Designing a minibinder against the PNKP phosphatase domain

Our target is a polynucleotide kinase PNKP phosphatase domain-containing protein.

Target sequence: MTDTKTQLKTAIFDMDGTLVDVTSVRHLIFQKPRDYEGFYVGGAQCPPNKGVLAQAIDMHERGYEIIIVTGRDRKYEGLTRGWLARHFPHYTALFMREDGDRRPAHIVKEEILGALLMFGRDVVFAADDDPKIIEMWTRNGIDTMHVPGWKDR

Starting binder sequence: MKLTAEEAKELTEIVKSIIEELVDEHDKLFRKGTNDEELVRTIESLINLYMALKRAHKTLMAML

Backbone model:
């Protein structure tokens, strides 16, 4: 290997509705007014989705770089890293929505994908639950695990 | 508040220069291959900063 930049095989995992089973708090973002803070704070106590967690562990054990890409605002970074420390600490990077960024989640995540590609990642897999985000991964040629359940509005 | 086309052009070149430095710095850190958590978080920060600068660059180009 003589390349000055290592090509990493990378798998991307979403948090809410993918790694995190948000069933107990999902109602907070469908009520009026929507309670996003309650959703993300309450999410800190939600269990993992066992099937998604098993997929992430398997890919990590097979040598993939695991990157967490979430639509959560960065103000919840501490809670998010706390959840990951308890349930899946084997990620190599976490990317989040910047505070105040109101763009649709699929736009935010596609921007993150573009940056990862620019920095030498070979993104070969993504797990997500939102159909618009799934369409984005698929359009970019990424093998995608579609997790049923909660979806991003 | 509006930037002139000349000011937007000057800022665009500054932003491009910074992006080039970020990519170079990331590549140096990545080649080290360290497991140092602080170094890994520095790499996260460089990539996040790149995204912010790229958004700024896109906005500046729209002014030209």
């Amino acid at each position: 290997m003589t390349d000055t930049k290592t090509q990493l095989k990378t798998a991307i995992f979403d948090m809410d509705g993918t790694l995190v089973d948000v069933t107990s708090v999902r109602h907070l973002i469908f009520q009026k007014p929507r309670d996003y803070e309650g959703f993300y704070v309450g999410g800190a106590q939600c269990p993992p989705n066992k099937g998604v967690l098993a997929q992430a562990i398997d890919m990590h054990e097979r040598g993939y770089e695991i990157i967490i890409v979430t639509g959560r605002d960065r103000k919840y970074e501490g809670l998010t890293r706390g959840w990951l420390a308890r349930h899946f600490p084997h990620y190599t990077a976490l990317f989040m929505r910047e505070d105040g960024d109101r763009r649709p989640a699929h736009i935010v995540k596609e921007e993150i994908l573009g940056a990862l590609l620019m920095f030498g990642r070979d993104v070969v897999f993504a797990a997500d639950d939102d159909p618009k985000i799934i369409e984005m991964w698929t359009r970019n040629g990424i093998d995608t695990m579609h997790v049923p359940g909660w979806k991003d509005r | 508040m509006k930037l002139t086309a000349e000011e937007a052009k000057e800022l665009t070149e500054i932003v491009k220069s910074i992006i080039e430095e970020l990519v170079d710095e990331h590549d140096k850190l990545f080649r080290k291959g360290t497991n140092d958590e602080e170094l890994v978080r520095t790499i996260e920060s460089l990539i996040n900063l790149y995204m912010a600068l790229k958004r700024a660059h896109k906005t500046l180009m729209a002014m030209l």

All the structures and effects we discuss come from a prediction model, and real binding may differ.

Design 1. With Val23Ala in place, predicted binding stays level. Val23, on the binder's first helix, rests against the target's Phe119, which the shorter alanine only grazes. The binder's Phe30 also picks up the target's Arg121. The valine seems dispensable, and our starting design remains the baseline.

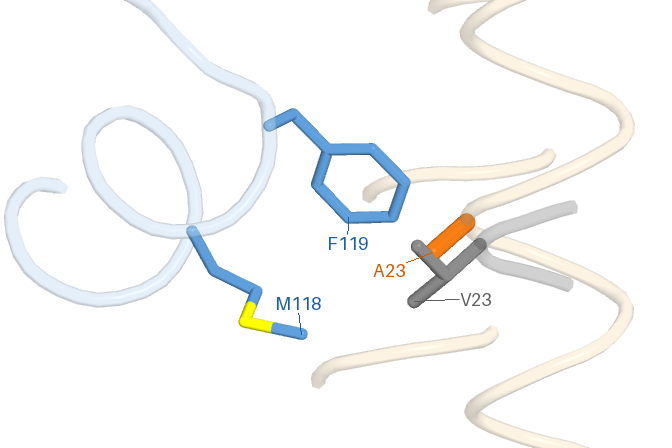
Val23Ala beside the target's Met118 and Phe119, with the old side chain in gray, the new one in orange and target residues in blue. The close-ups each come from a single predicted structure, whose polar contacts are dashed; some don't hold up in repeat predictions, and the text doesn't count them.

Design 2. Glu44Lys may render the binder far less potent than the baseline, the prediction says. Glu44, on the second helix, forms a salt bridge with the target's Arg81, lies against Ala93 and hydrogen-bonds to the backbone of Leu94. With lysine, the model cannot place the binder reliably. We can infer why: a positive charge would repel Arg81, and lysine cannot accept a hydrogen bond as a carboxylate does.

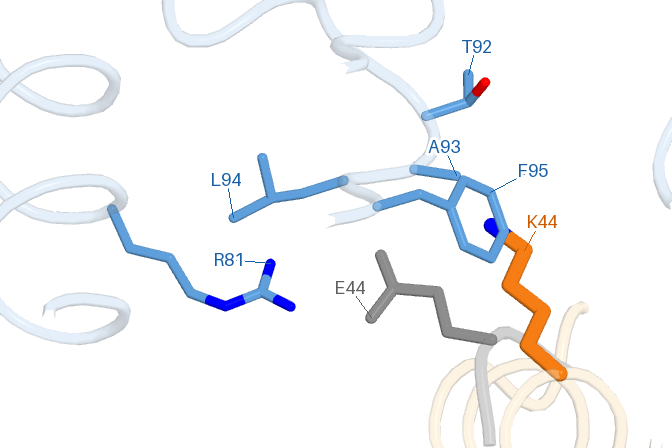
Glu44Lys laid onto the baseline pose, with the target's Arg81, Ala93, Leu94 and Phe95.

Design 3. For the Asp27Glu variant, predicted binding probably persists unchanged. Asp27, on the first helix, just brushes the target's Lys5. Glutamate keeps the charge and adds length but finds no lasting partner, so we leave the baseline alone.

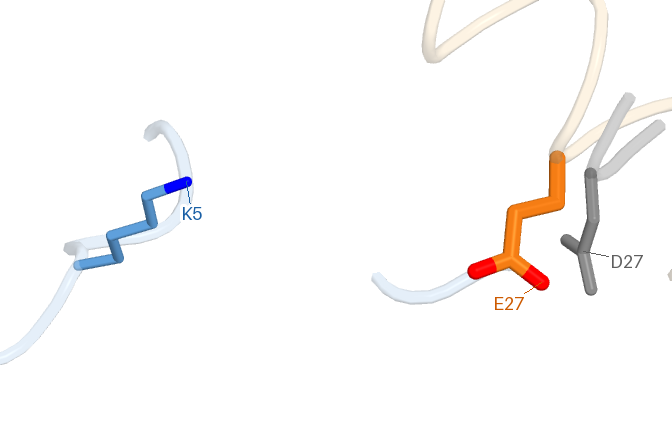
Asp27Glu near the target's Lys5.

Design 4. With Phe30Gln/Ile47Lys in place, predicted binding falls sharply. In the baseline, Phe30 on the first helix leans on the target's Thr6 and Leu8, while Ile47 on the second touches Phe95 and Phe119. The variant has no dependable bound position. Both mutations put polar groups where there was hydrophobic contact, and a charge between aromatic rings could be costly, but we cannot divide the blame.

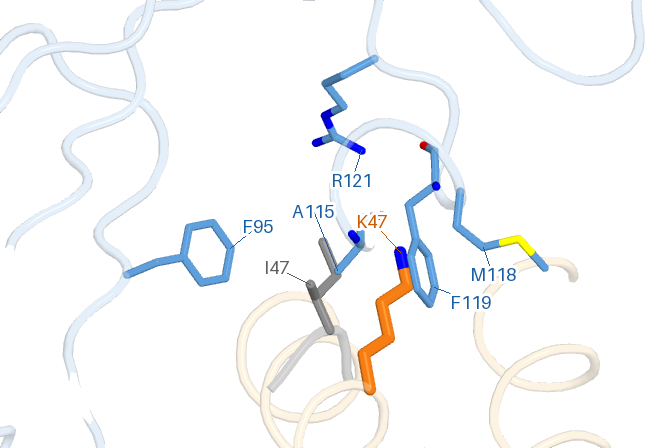
Ile47Lys laid onto the baseline pose, with target residues including Phe95 and Phe119.

Design 5. Ile47Asn/Met51Trp is predicted to make the binder much less potent than the baseline. Met51, a helical turn beyond Ile47, fits against the target's Glu111, Ile112 and Ala115. A rigid tryptophan may be too bulky there, and asparagine brings a polar amide up to the target's phenylalanines. Either could be responsible, and the model offers no trustworthy complex to inspect.

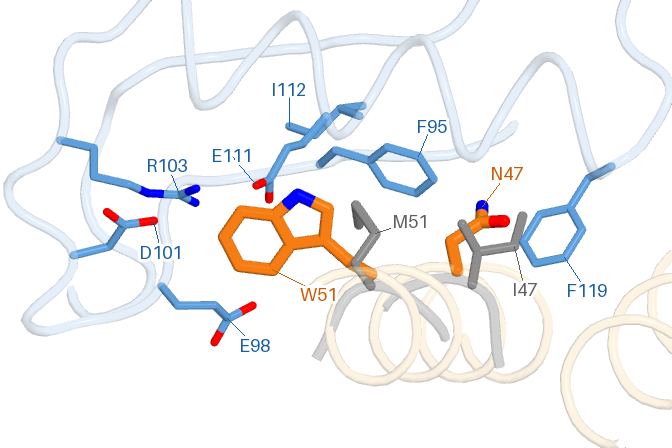
Ile47Asn/Met51Trp, with target residues including Phe95, Glu111, Ile112 and Phe119.

Design 6. For the Glu44Arg/Asn48Leu variant, modelled binding probably deteriorates. Asn48, on the second helix, hydrogen-bonds to the target's Arg74 and touches Phe95. Leucine cannot make that bond, and arginine at binder position 44 again sets a positive charge opposite the target's Arg81. The docking becomes uncertain. Charge reversal is a plausible cause, given Design 2, though Leu48 may contribute.

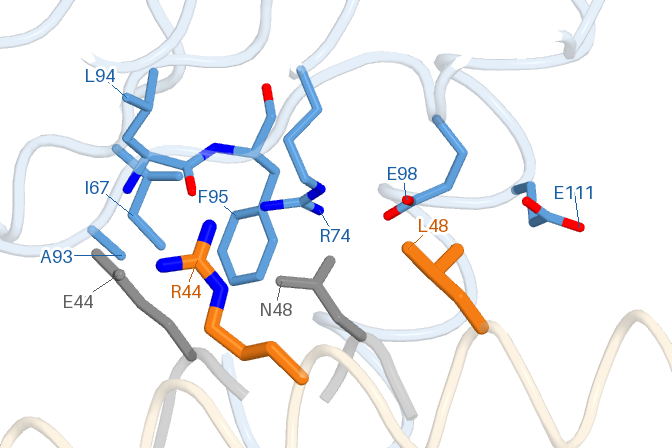
Glu44Arg/Asn48Leu laid onto the baseline pose, with target residues including Arg74, Leu94 and Phe95.

Design 7. With Ile47Ser in place, predicted binding rises sharply. The small serine keeps contact with the target's Phe95 but gives up Phe119, and the whole binder shifts. On its first helix, Lys16 now reaches the target's Met118 and Ile19 reaches Phe119. The binder's Val23 and His26 leave Phe119, and His26 moves its hydrogen bond from the target's Arg121 to Glu65. The gain probably comes from this new seating more than from serine itself. This becomes our baseline.

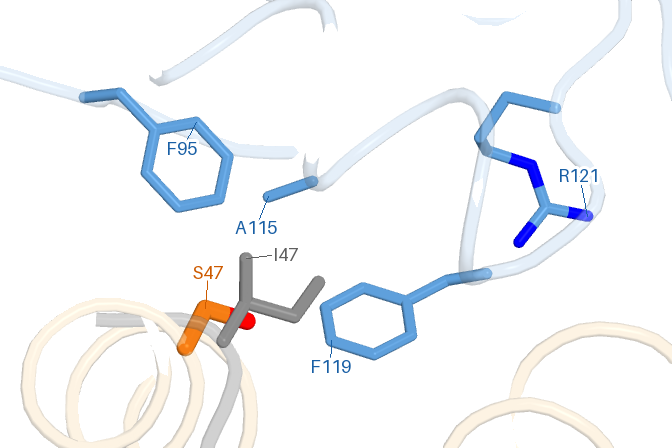
Ile47Ser with the target's Phe95, Ala115, Phe119 and Arg121.

Design 8. Met51Ile may render the binder far less potent than the new baseline, according to the model. Isoleucine touches the same target residues, Glu111, Ile112 and Ala115, and the binder even gains contacts, including a salt bridge from its Arg55 to the target's Asp101. So the contacts do not explain the loss. Perhaps this spot needs the flexible, unbranched shape of methionine, which we keep.

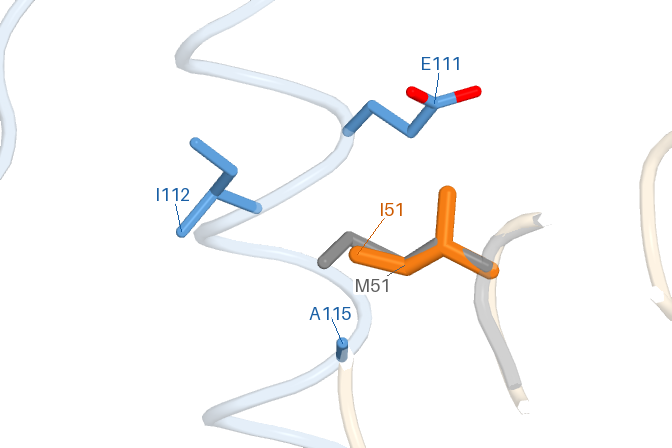
Met51Ile against the target's Glu111, Ile112 and Ala115.

Design 9. For the Ile19Thr/Asn35Leu variant, predicted binding probably improves. Thr19 stays against the target's Phe119, and the binder's Lys16 and Glu20 join it there. In the loop between the helices, Asn35 has no consistent partner, whereas leucine settles against the target's Thr92, as does the binder's Val40. The binder's Tyr50 loses the target's Ala115. The added nonpolar contact at the loop is an appealing explanation, but the mutations arrive together, and both enter the baseline.

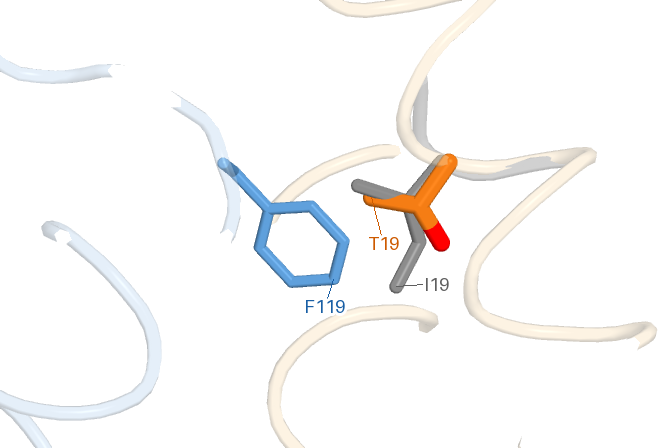
Ile19Thr beside the target's Phe119.

Design 10. With Glu44Lys in place on this newer baseline, predicted binding falls steeply. Here Glu44 holds the target's Arg81, Ala93 and Leu94 backbone as before, and also touches Phe95. Lysine again leaves the model unable to settle on a complex. The need for the glutamate apparently survives the binder's shift.

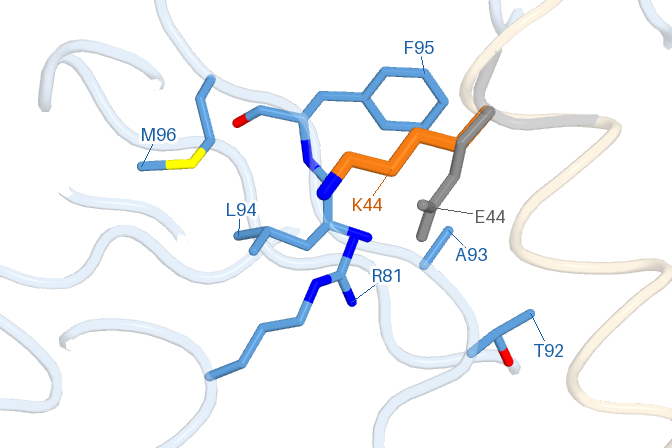
Glu44Lys laid onto the current baseline pose, with target residues including Arg81, Leu94 and Phe95.

Design 11. Tyr50Phe is expected to leave the binder far less potent than the baseline. Tyr50, on the second helix, lies against the target's Met118 and Phe119. Phenylalanine keeps both and adds Ala115, but the binder moves: its Lys16 and Thr19 lose their hold on this patch, and its Leu22 and Val23 take over. We see no hydrogen bond from the tyrosine to the target, so the loss may reflect the altered seating. Tyrosine stays.

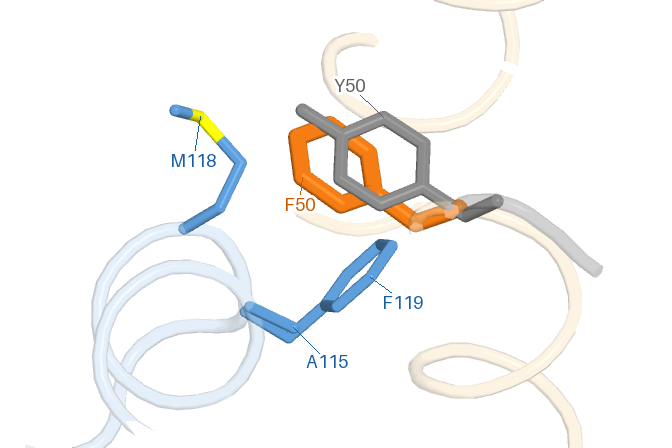
Tyr50Phe with the target's Ala115, Met118 and Phe119.

Design 12. For the Glu37Lys/Tyr50Trp variant, computed binding probably improves. Tryptophan spans the target's Ala115, Met118 and Phe119. Phenylalanine reaches these too, so any benefit may lie in the broader ring filling the patch without moving the binder. Early in the second helix, Glu37 has no steady partner, and lysine only skims the target's Pro89. The binder's Arg41 gains a salt bridge to the target's Glu77, while its Val40 leaves Thr92. We cannot credit either mutation alone, and we carry both into the baseline.

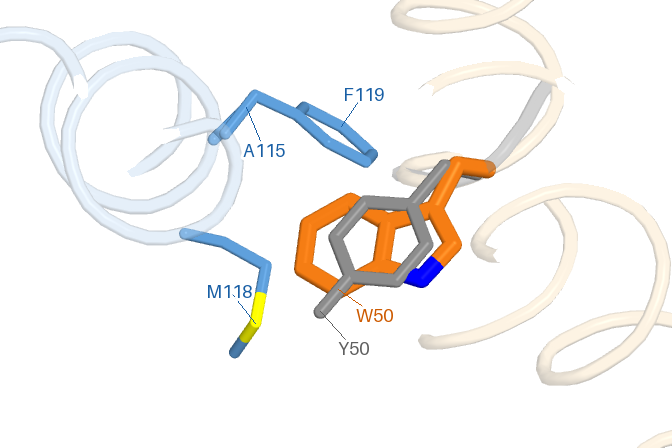
Tyr50Trp with the target's Ala115, Met118 and Phe119.

Design 13. With Ser47Ile in place, predicted binding stays level. Isoleucine keeps the target's Phe95 and regains Phe119. Notice that this reverses the large gain of Design 7 at no evident cost, so isoleucine is not simply too big. Perhaps the later mutations now hold the seating that serine first allowed. The baseline keeps serine.

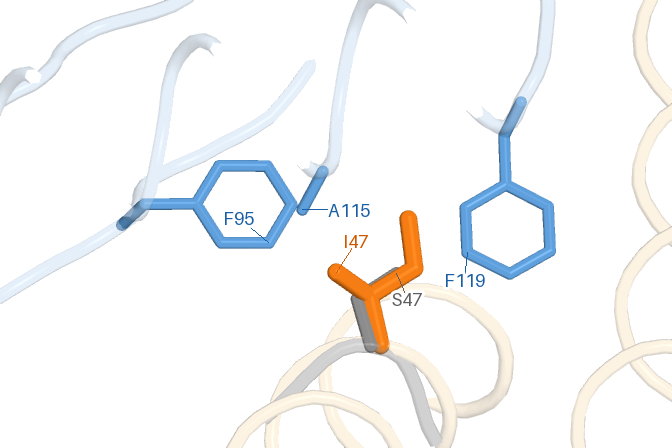
Ser47Ile with the target's Phe95, Ala115 and Phe119.

Design 14. Asp27Leu/Asn48Tyr may leave the binder about as potent as the baseline, in the model. By now Asp27 touches the target's Leu8 and pairs with Arg121, but sits near the like-charged Glu65. Leucine keeps only Leu8, shedding both attraction and repulsion. Asn48 only grazes the target's Arg74, Phe95 and Glu98, whereas tyrosine presses against them and hydrogen-bonds to the Met96 backbone. Gains and losses may cancel, and we adopt neither mutation.

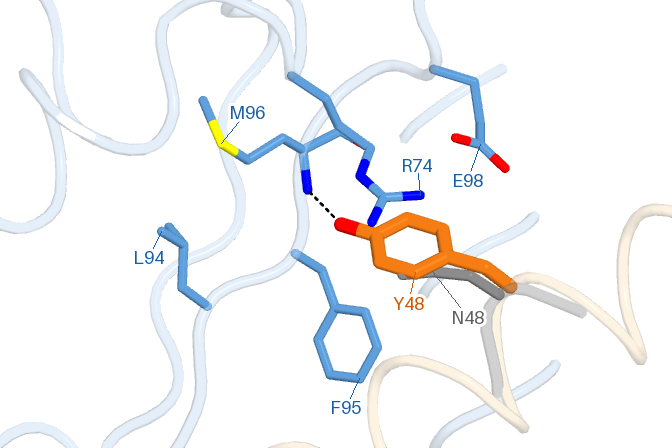
Asn48Tyr with target residues including Arg74, Phe95, Met96 and Glu98.

Design 15. For the Arg31Glu variant, predicted binding probably persists unchanged. Near the end of the first helix, either side chain rests on the target's Leu8. That contact presumably uses the carbon stem they share, making the charge unimportant. The baseline stands.

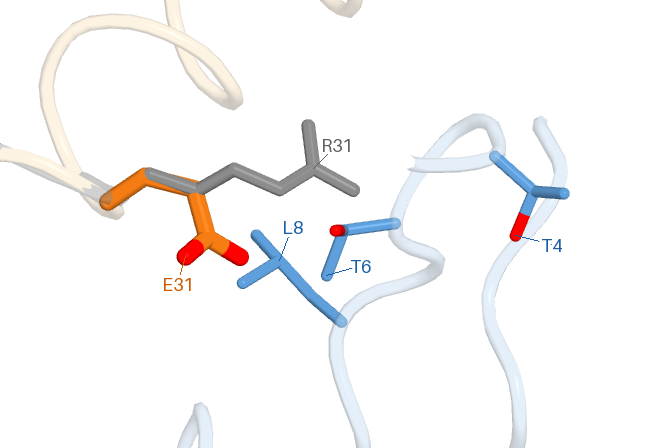
Arg31Glu near the target's Thr4, Thr6 and Leu8.

Design 16. With Thr19Ile/Thr34Ile in place, expected binding stays level. Isoleucine at binder position 19 meets the target's Phe119 just as threonine does, and loop position 34 makes no lasting contact either way. This hints that Leu35 matters more than Thr19 in Design 9, though no variant isolates it. We keep both threonines.

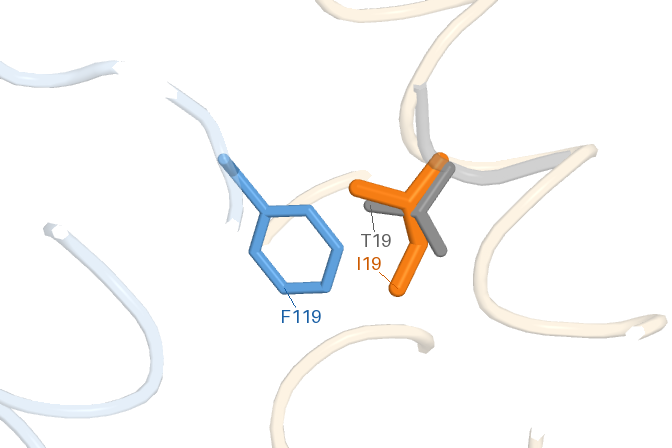
Thr19Ile beside the target's Phe119.

Design 17. Val40Asn is predicted to render the binder less potent than the baseline. Val40, on the second helix, sits against the target's Ala93. Asparagine turns to Thr92 and hydrogen-bonds to its backbone. The binder's His26 and Phe30 gain contacts, but its Glu44 loses the target's Phe95 and comes near the like-charged Glu77. The new bond apparently does not repay the lost nonpolar fit and the disturbance around Glu44.

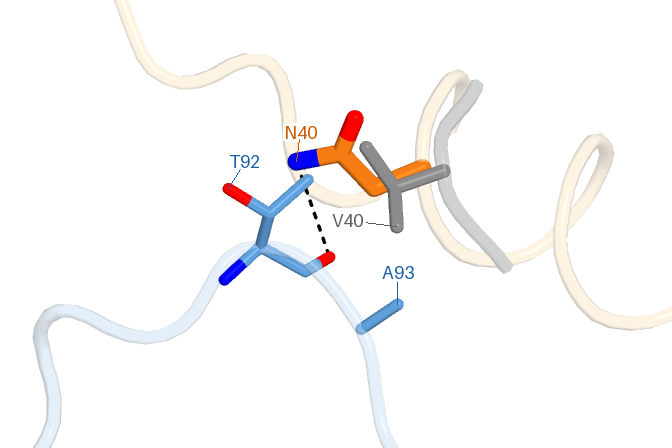
Val40Asn with the target's Thr92 and Ala93.

The best design overall is therefore Design 12, which carries Ile19Thr/Asn35Leu/Glu37Lys/Ile47Ser/Tyr50Trp. It has a confidently modelled interface and is predicted to bind far better than the starting binder.

Final binder sequence: MKLTAEEAKELTEIVKSITEELVDEHDKLFRKGTLDKELVRTIESLSNLWMALKRAHKTLMAML

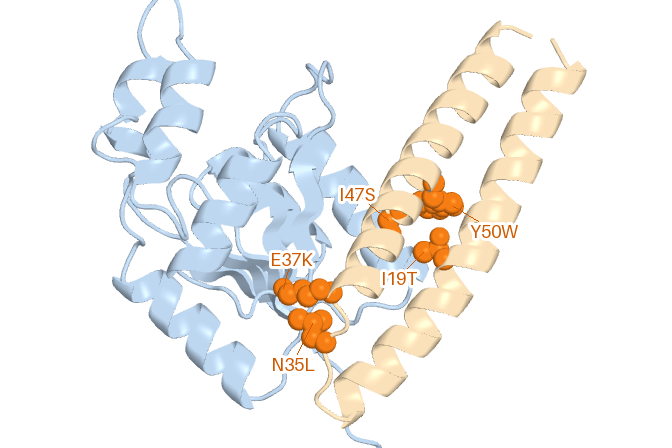
The final complex, with the target in pale blue, the binder in pale orange and the side chains that differ from the start as orange spheres.

So what does this target want from a binder? The predictions favor an interface carried by the second helix: glutamate at 44, facing the target's Arg81 and Leu94 backbone; flexible methionine at 51, against Glu111, Ile112 and Ala115; and tryptophan or tyrosine at 50, over Met118 and Phe119. They also favor nonpolar valine at 40 beside the target's Ala93 and, less certainly, leucine at 35 against Thr92. Serine at 47, next to the target's Phe95, helps the starting binder greatly, though isoleucine does as well once the other mutations are present.

The first helix supports this by meeting the target's Phe119 and Leu8, and the mutations tried at binder positions 19, 23, 27 and 31 appear tolerated. The predictions argue against a positive charge at 44, isoleucine at 51, phenylalanine at 50 and asparagine at 40. Lysine or asparagine at 47, glutamine at 30 and tryptophan at 51 are suspect too, although we see them only in pairs.